Scientist: The target is a FadR/GntR family transcriptional regulator from Sulfitobacter indolifex, possibly just one domain of it, and the binder is a nanobody.

Target sequence: MTSTERRRLLKQTIVARRGVEIMIAELAVAEATDAALDGVESYLKHADSDLVRTKLAHAIDLEFEKKVAWATGNPYVAALQDEAHRYFRAVWEAEKIMPHSADVRSAQHWEILASLRARDSKRAVELMTAHLDAQGLGNNPSN

Starting nanobody: EVQLVESGGGLVQAGGSLRLSCVASGIPVSKLHVAWYRQPPGNERDWVATIINSKLNYADSVKGRFTVSRDNAKNTLYLQMNSLEPEDTATYYCWDFRNNIWGQGTLVTVSS

Here is the predicted structure of the unmutated complex.
């Protein structure tokens, strides 16, 4: 498979994910309790530890998005996300693409959580979209 | 424990400048994940800018006019606001979103 063909497949999985993840971000803004968001925060503080960052340095990490989906309290959207993650991961791992650094991923996750706590739907959608595009080497957000 | 206190708000004429300060206590400012939010009178809070791990991001409405900086010696974050417009009128908050600590806010009024 050519590099162009691999990139096309990856982009198609990102398109599928985008719809699901954006819906989840909007739902989390509206429905996630502050207590549920404390669970997401606890995960991010744990993920920031030196040991965990070292283990995740070279692998795609979808656990943050999963925590956000569970924070909505809606198991049906979490199930849809699981399916979209399965498609994305299968193509992404086959391409052996290097992930962003742990620092870059952590910053993106923390900004998304901040938008959820602020109940800022517009910001949450913007941040999630940029995060997904960065993972797939798709459209780069402006510098 | 951890506290953030904003200051520097006031009345300024359109086209003018203000510098807001966010003084941190209980934690080094270098370890904060901070966002500036603003709340216009009678409206929802709007995101203004974020600083994490030395990366800065700005809302499109303020990009090129507002700058965030950090002074570790004074344990202070700054929001430099230039070319102010009446639409910038709001109460401005600094927010440590890693620890979920808000400041009390500082009012900025931009007159035409």
């Amino acid at each position: 498979m050519t590099s162009t063909e691999r990139r096309r497949l990856l982009k198609q999985t990102i398109v599928a994910r985008r719809g699901v993840e954006i819906m989840i971000a909007e739902l989390a803004v509206a429905e996630a309790t502050d207590a549920a968001l404390d669970g997401v925060e606890s995960y991010l503080k744990h993920a920031d530890s030196d040991l965990v960052r070292t283990k995740l340095a070279h692998a795609i990490d979808l656990e943050f998005e999963k925590k956000v989906a569970w924070a909505t309290g809606n198991p049906y959207v979490a199930a849809l996300q699981d399916e979209a993650h399965r498609y994305f991961r299968a193509v992404w791992e086959a391409e052996k693409i290097m992930p962003h650094s742990a620092d870059v991923r952590s910053a993106q996750h923390w900004e998304i959580l901040a938008s959820l706590r602020a109940r800022d739907s517009k910001r949450a959608v913007e941040l999630m979209t940029a995060h997904l595009d960065a993972q797939g080497l798709g459209n780069n957000p402006s510098n | 424990e951890v506290q953030l206190v904003e200051s520097g708000g006031g009345l300024v004429q359109a086209g003018g400048s203000l510098r807001l300060s966010c003084v941190a206590s209980g934690i080094p400012v270098s370890k904060l994940h901070v966002a500036w939010y603003r709340q216009p009178p009678g409206n929802e809070r709007d995101w203004v800018a974020t600083i994490i791990n030395s990366k800065l991001n700005y809302a499109d409405s303020v990009k090129g006019r507002f700058t965030v900086s950090r002074d570790n010696a004074k344990n202070t974050l700054y929001l430099q606001m230039n070319s102010l417009e009446p639409e910038d009128t709001a109460t401005y908050y600094c927010w440590d979103f890693r620890n979920n600590i808000w400041g009390q806010g500082t009012l900025v009024t931009v007159s035409s």

How does the starting design sit?

Colleague: The structures are models, so every effect on binding is computed rather than measured. Numbering is sequential along each chain, with no antibody scheme.

The nanobody lies against a helical face. From CDR3, Trp95, Phe97 and Asn100 cover the target's Trp110, Ala114, Arg117 and Ala118, while Arg98 and Asn99 reach its Lys45. CDR1's His33 also meets target Trp110, and CDR2's Thr50 and Ile52 meet target Glu111. In the framework, Tyr37 touches the target's Ala118 and Asp120, and Trp47 its Arg123.

Scientist: Substitutions are all in the nanobody, each variant judged against the working design, our best so far. Arg98 lies on target Lys45 and Trp110 and forms a salt bridge with Asp48. Does R98Y tend to improve or spoil binding?

Colleague: It is predicted to spoil it badly, leaving no reliable pose. Tyrosine is uncharged, and its rigid ring may fit poorly where a flexible chain lay.

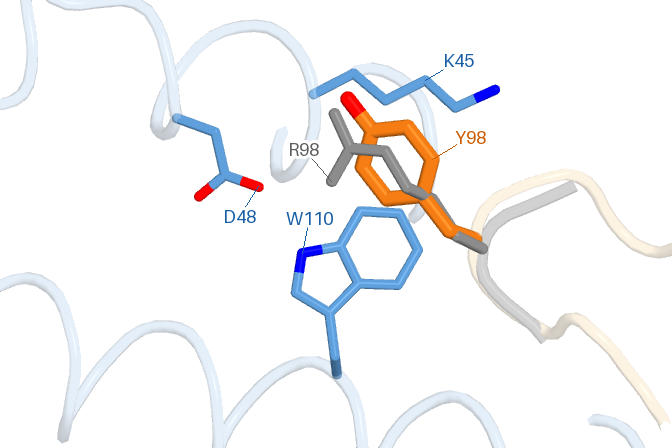
R98Y with target Lys45, Asp48 and Trp110; in the close-ups the old side chain is gray, the new one orange and the target's residues blue. These views use one predicted model apiece and draw its polar contacts as dashes; the text follows the consensus of the predictions, so the two can differ.

Scientist: Ile52 rests on target Ala107 and Glu111. If I52H went in with R98N, at that same arginine, would the complex be more or less stable?

Colleague: Far less stable, by prediction, with no convincing placement of the nanobody. Either substitution could be responsible.

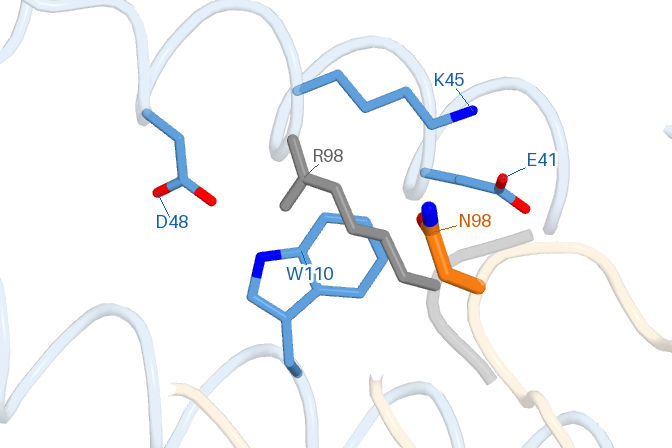
R98N with target Glu41, Lys45, Asp48 and Trp110.

Scientist: Asn53, in CDR2, has no consistent contact with the target. In which direction does N53R push binding?

Colleague: Upward, in the model. Arg53 hydrogen-bonds to target Ser106, probably because the longer side chain spans a gap that asparagine cannot. This becomes the working design.

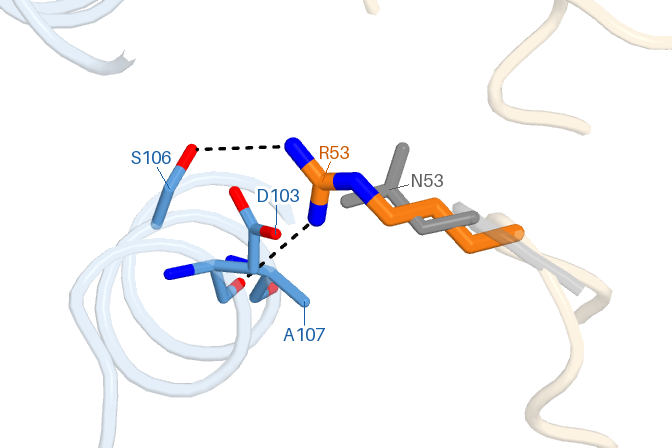
N53R with target Asp103, Ser106 and Ala107.

Scientist: Here His33 and Arg98 both lean on target Trp110. Do H33M and R98N together help or hurt?

Colleague: They are expected to hurt a great deal. Both new residues still touch Trp110, and the nanobody's Thr50 gains a hydrogen bond to target Glu111, so the contacts don't explain the drop.

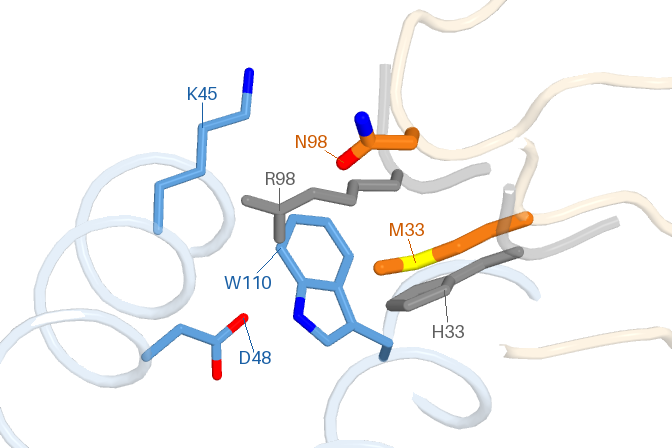
R98N and H33M with target Lys45, Asp48 and Trp110.

Scientist: Phe97 sits against target Trp110, Glu111 and Ala114. Would F97Y make the complex more or less stable?

Colleague: Much less stable, the prediction says, and the pose becomes uncertain. The only addition is a hydroxyl, which may lack room or a hydrogen-bonding partner there.

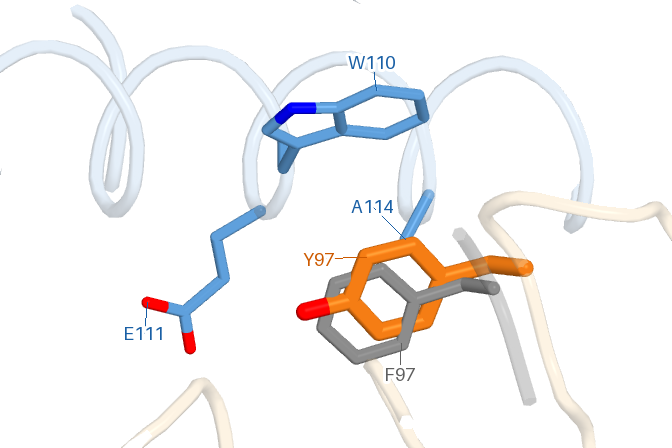
F97Y with target Trp110, Glu111 and Ala114.

Scientist: Arg53 bonds to target Ser106, and Trp95 covers target Ala114, Arg117 and Ala118. Which way do R53Q and W95F push binding?

Colleague: Predicted binding goes steeply downward, with no trustworthy pose. Glutamine gives up reach and charge, and phenylalanine offers less surface, but their effects can't be separated.

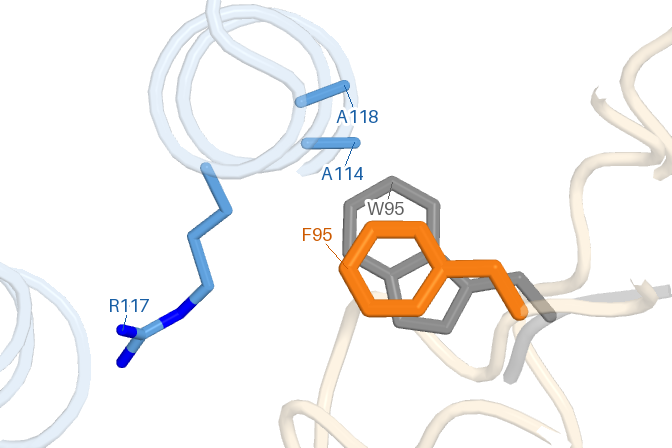
W95F with target Ala114, Arg117 and Ala118.

Scientist: Thr50 touches target Glu111, as does Phe97 beside Trp110 and Ala114. Do T50E and F97I improve or spoil binding?

Colleague: The model has them spoiling it severely and finds no clear binding mode. Glu50 might repel Glu111, and isoleucine lacks the flat ring. Either could suffice.

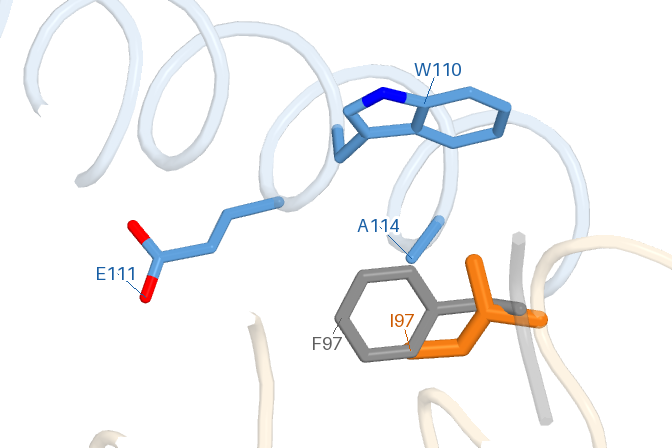
F97I with target Trp110, Glu111 and Ala114.

Scientist: Ile52 now contacts target Ala107, Trp110 and Glu111. With I52P, is the complex more or less stable?

Colleague: About equally stable, as modelled, but the pose shifts. Pro52 makes no lasting contact, and the nanobody's His33, Thr50 and Arg53 lose their holds on Trp110, Glu111 and Ser106. Its Leu56 instead touches target Glu126 and bonds through its backbone to Arg123, which may compensate. The working design stays.

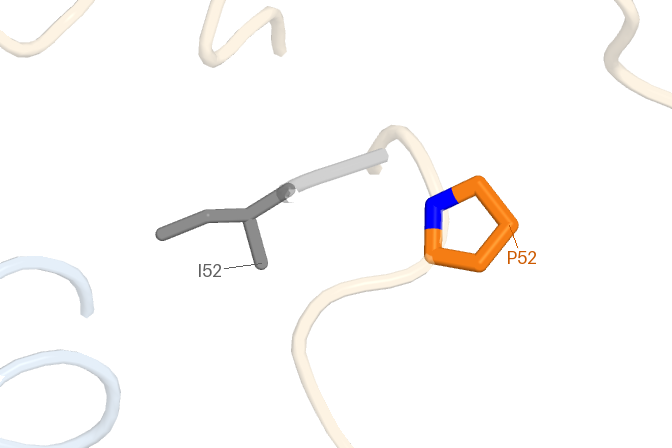
I52P, with the old binder laid onto the new pose and no target residue close enough to draw.

Scientist: Asn100 lies against target Arg117. In which direction does N100E push binding?

Colleague: Sharply downward, in the prediction, and no dependable pose emerges. You might expect a salt bridge with Arg117, but the target's Asp34 and Glu41 are also nearby and could repel another acid.

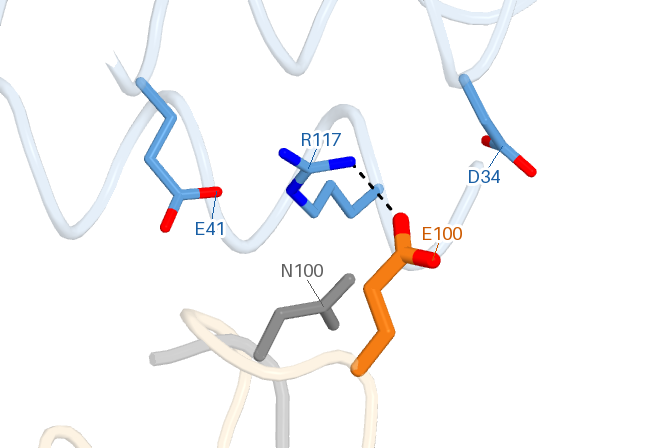
N100E with target Asp34, Glu41 and Arg117.

Scientist: Back to Thr50, against target Glu111. Does T50Y tend to help or hurt?

Colleague: It is predicted to hurt greatly, leaving the nanobody's position unresolved. A large ring probably doesn't fit the space threonine occupies.

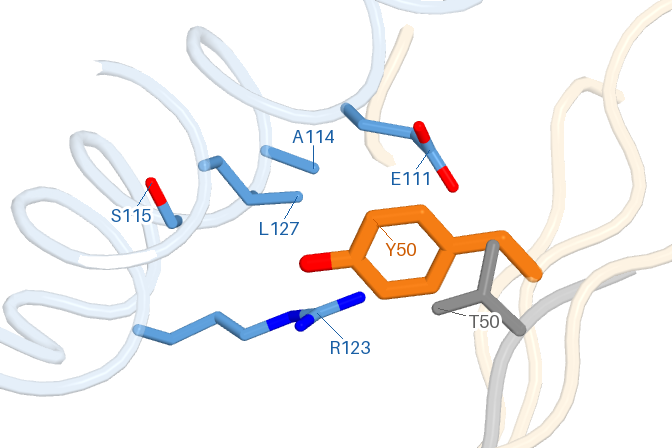
T50Y with target Glu111, Ala114, Ser115, Arg123 and Leu127.

Scientist: Lys55, in CDR2, holds no regular contact. If K55R went in, would the complex be more or less stable?

Colleague: More stable, by computation. Arg55 forms a salt bridge with target Glu111. The charge is unchanged, so the likely advantage is arginine's longer reach and broad guanidinium group, which pairs well with a carboxylate. K55R joins N53R in the working design.

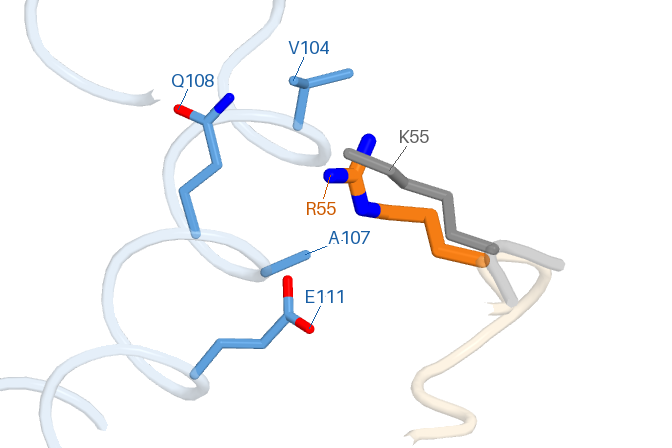
K55R with target Val104, Ala107, Gln108 and Glu111.

Scientist: Ile52 still touches target Ala107, Trp110 and Glu111. Which way does I52L push binding?

Colleague: Far downward, in the model. Leu52 keeps only Ala107. The two residues are the same size but branch differently, so shape seems to matter in this pose. Proline may have escaped the penalty through its shifted pose.

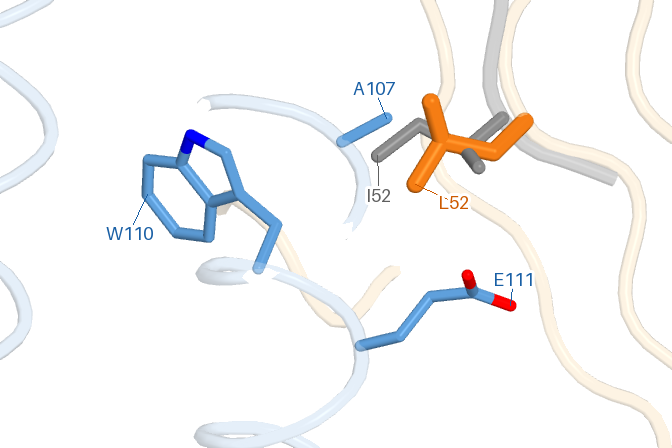
I52L with target Ala107, Trp110 and Glu111.

Scientist: Arg98 now rests on target Trp110 and Lys45, bonding to the lysine through its backbone while their positive charges sit close. Does R98G improve or spoil binding?

Colleague: It is expected to spoil it. Gly98 only grazes target Glu41, Lys45 and Trp110, although the nanobody's Asn99 gains a hydrogen bond to Lys45. Losing the packing apparently costs more than relieving the repulsion saves.

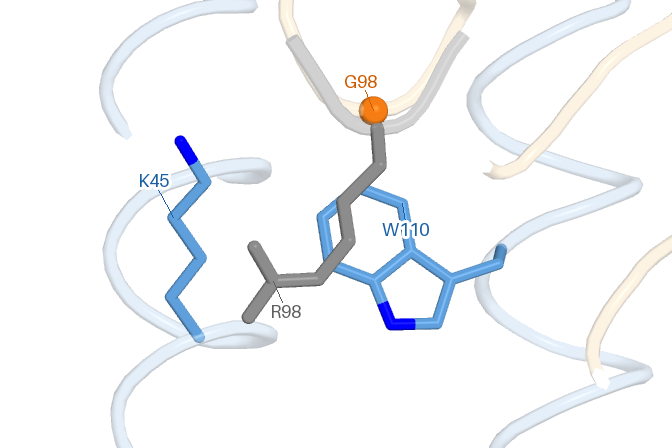
R98G with target Lys45 and Trp110.

Scientist: Phe97 remains on target Trp110, Glu111 and Ala114. With Arg55 present, would F97Y make the complex more or less stable?

Colleague: Again far less stable, by prediction. This time there is a pose: Tyr97 keeps Trp110 and Ala114, but both it and Ile52 lose Glu111. Arg98 trades its nearness to Lys45 for a salt bridge with target Asp48, without rescuing the variant. The hydroxyl probably disturbs a close fit.

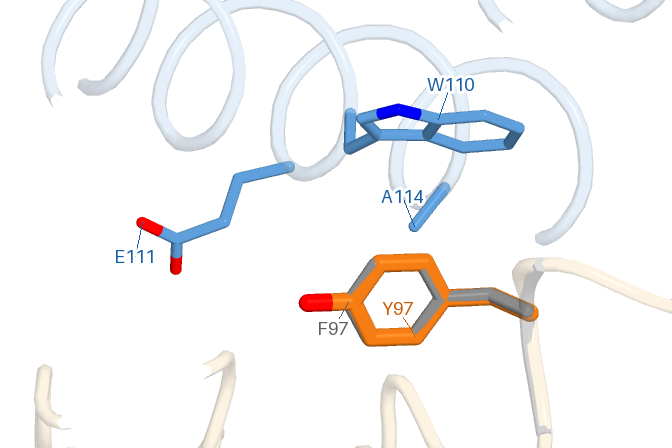
F97Y with target Trp110, Glu111 and Ala114.

Scientist: His33 leans on target Trp110, and Asn57 hydrogen-bonds to target Glu111. In which direction do H33Y and N57S push binding?

Colleague: Upward, as computed. Tyr33 stays on Trp110, while Ser57 bonds to target Arg123 instead. A larger ring may stack better, and serine may leave Glu111 freer for Arg55, but neither can be credited alone. Both enter the working design.

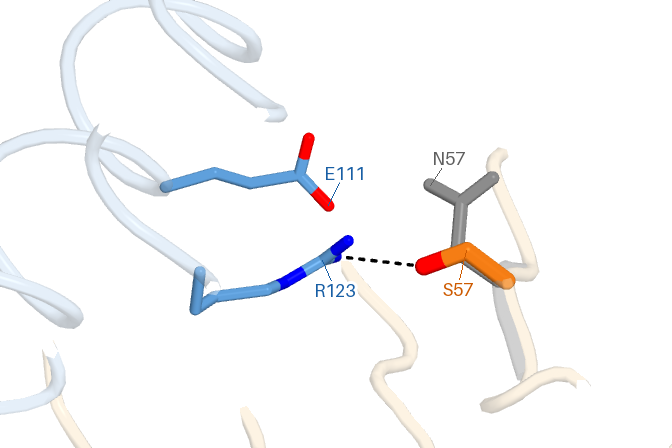
N57S with target Glu111 and Arg123.

Scientist: With Tyr33 against target Trp110, does Y33E help or hurt?

Colleague: It hurts badly, in the prediction. Glu33 has no persistent contact, even though Arg98 picks up a salt bridge with target Asp48. A carboxylate is likely a poor replacement for a ring against tryptophan.

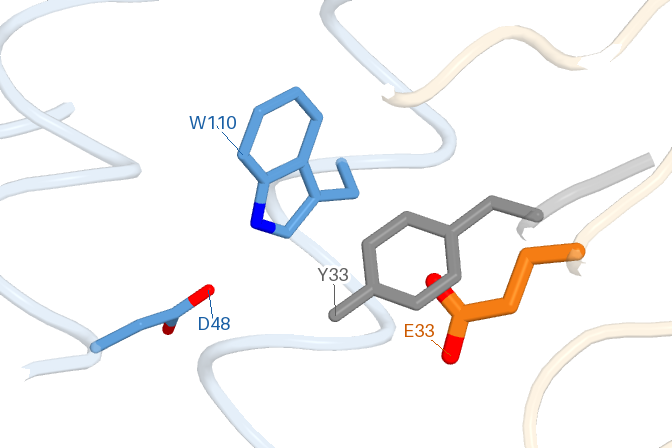
Y33E with target Asp48 and Trp110.

Scientist: Ile52 touches target Ala107, Trp110 and Glu111, and Ser57 bonds to target Arg123. Would I52V with S57K be more or less stable?

Colleague: The modelled complex is less stable. Val52 loses Trp110. Lys57 forms a salt bridge with Glu111 but sits near the like-charged Arg123. Elsewhere, Arg98 takes over from Arg53 in pairing with target Asp48, and Tyr37 stops packing against target Asp120. Lost packing and repulsion may both contribute.

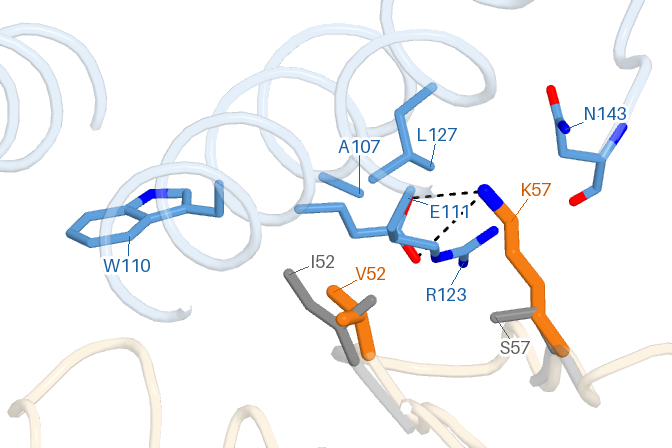
S57K and I52V with target Ala107, Trp110, Glu111, Arg123, Leu127 and Asn143.

Scientist: Which design comes out best overall?

Colleague: The one carrying H33Y, N53R, K55R and N57S. It is predicted to bind far better than the start, with a confidently modelled interface.

Its sequence: EVQLVESGGGLVQAGGSLRLSCVASGIPVSKLYVAWYRQPPGNERDWVATIIRSRLSYADSVKGRFTVSRDNAKNTLYLQMNSLEPEDTATYYCWDFRNNIWGQGTLVTVSS

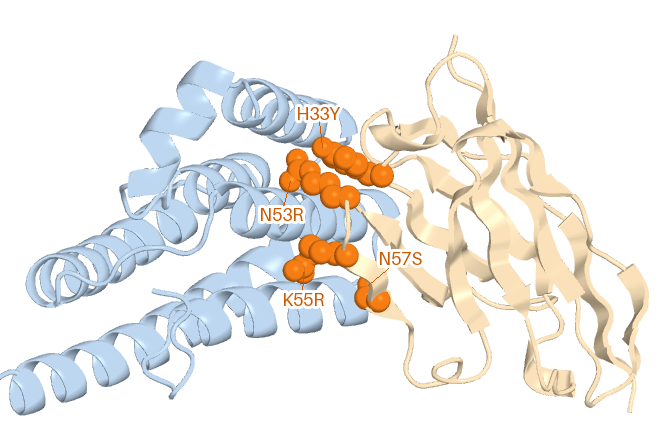
The whole final complex, with the target pale blue, the binder pale orange and the side chains that differ from the start as orange spheres.

Scientist: So what does this target want from a binder?

Colleague: The predictions favor close packing along the helix bearing Trp110 and Ala114. On the nanobody, that means an aromatic ring at 33, phenylalanine at 97, isoleucine at 52 in this pose, a small residue at 50 and arginine at 98. Trp95, Asn100 and the framework's Tyr37 and Trp47 extend the contact over the target's Arg117, Ala118, Asp120 and Arg123.

Around that core they favor arginines with acidic or polar partners. In the final model, Arg55 pairs with target Glu111, and Arg53 reaches target Asp48, Ser106 and the Asp103 backbone. Serine suits 57, beside target Arg123, though it only appears together with Tyr33.

They argue against glutamate at 33 or 100, tyrosine at 50, 97 or 98, leucine at 52, glycine at 98 and, less certainly, lysine at 57. A new salt bridge is not expected to help much if packing is lost along with it.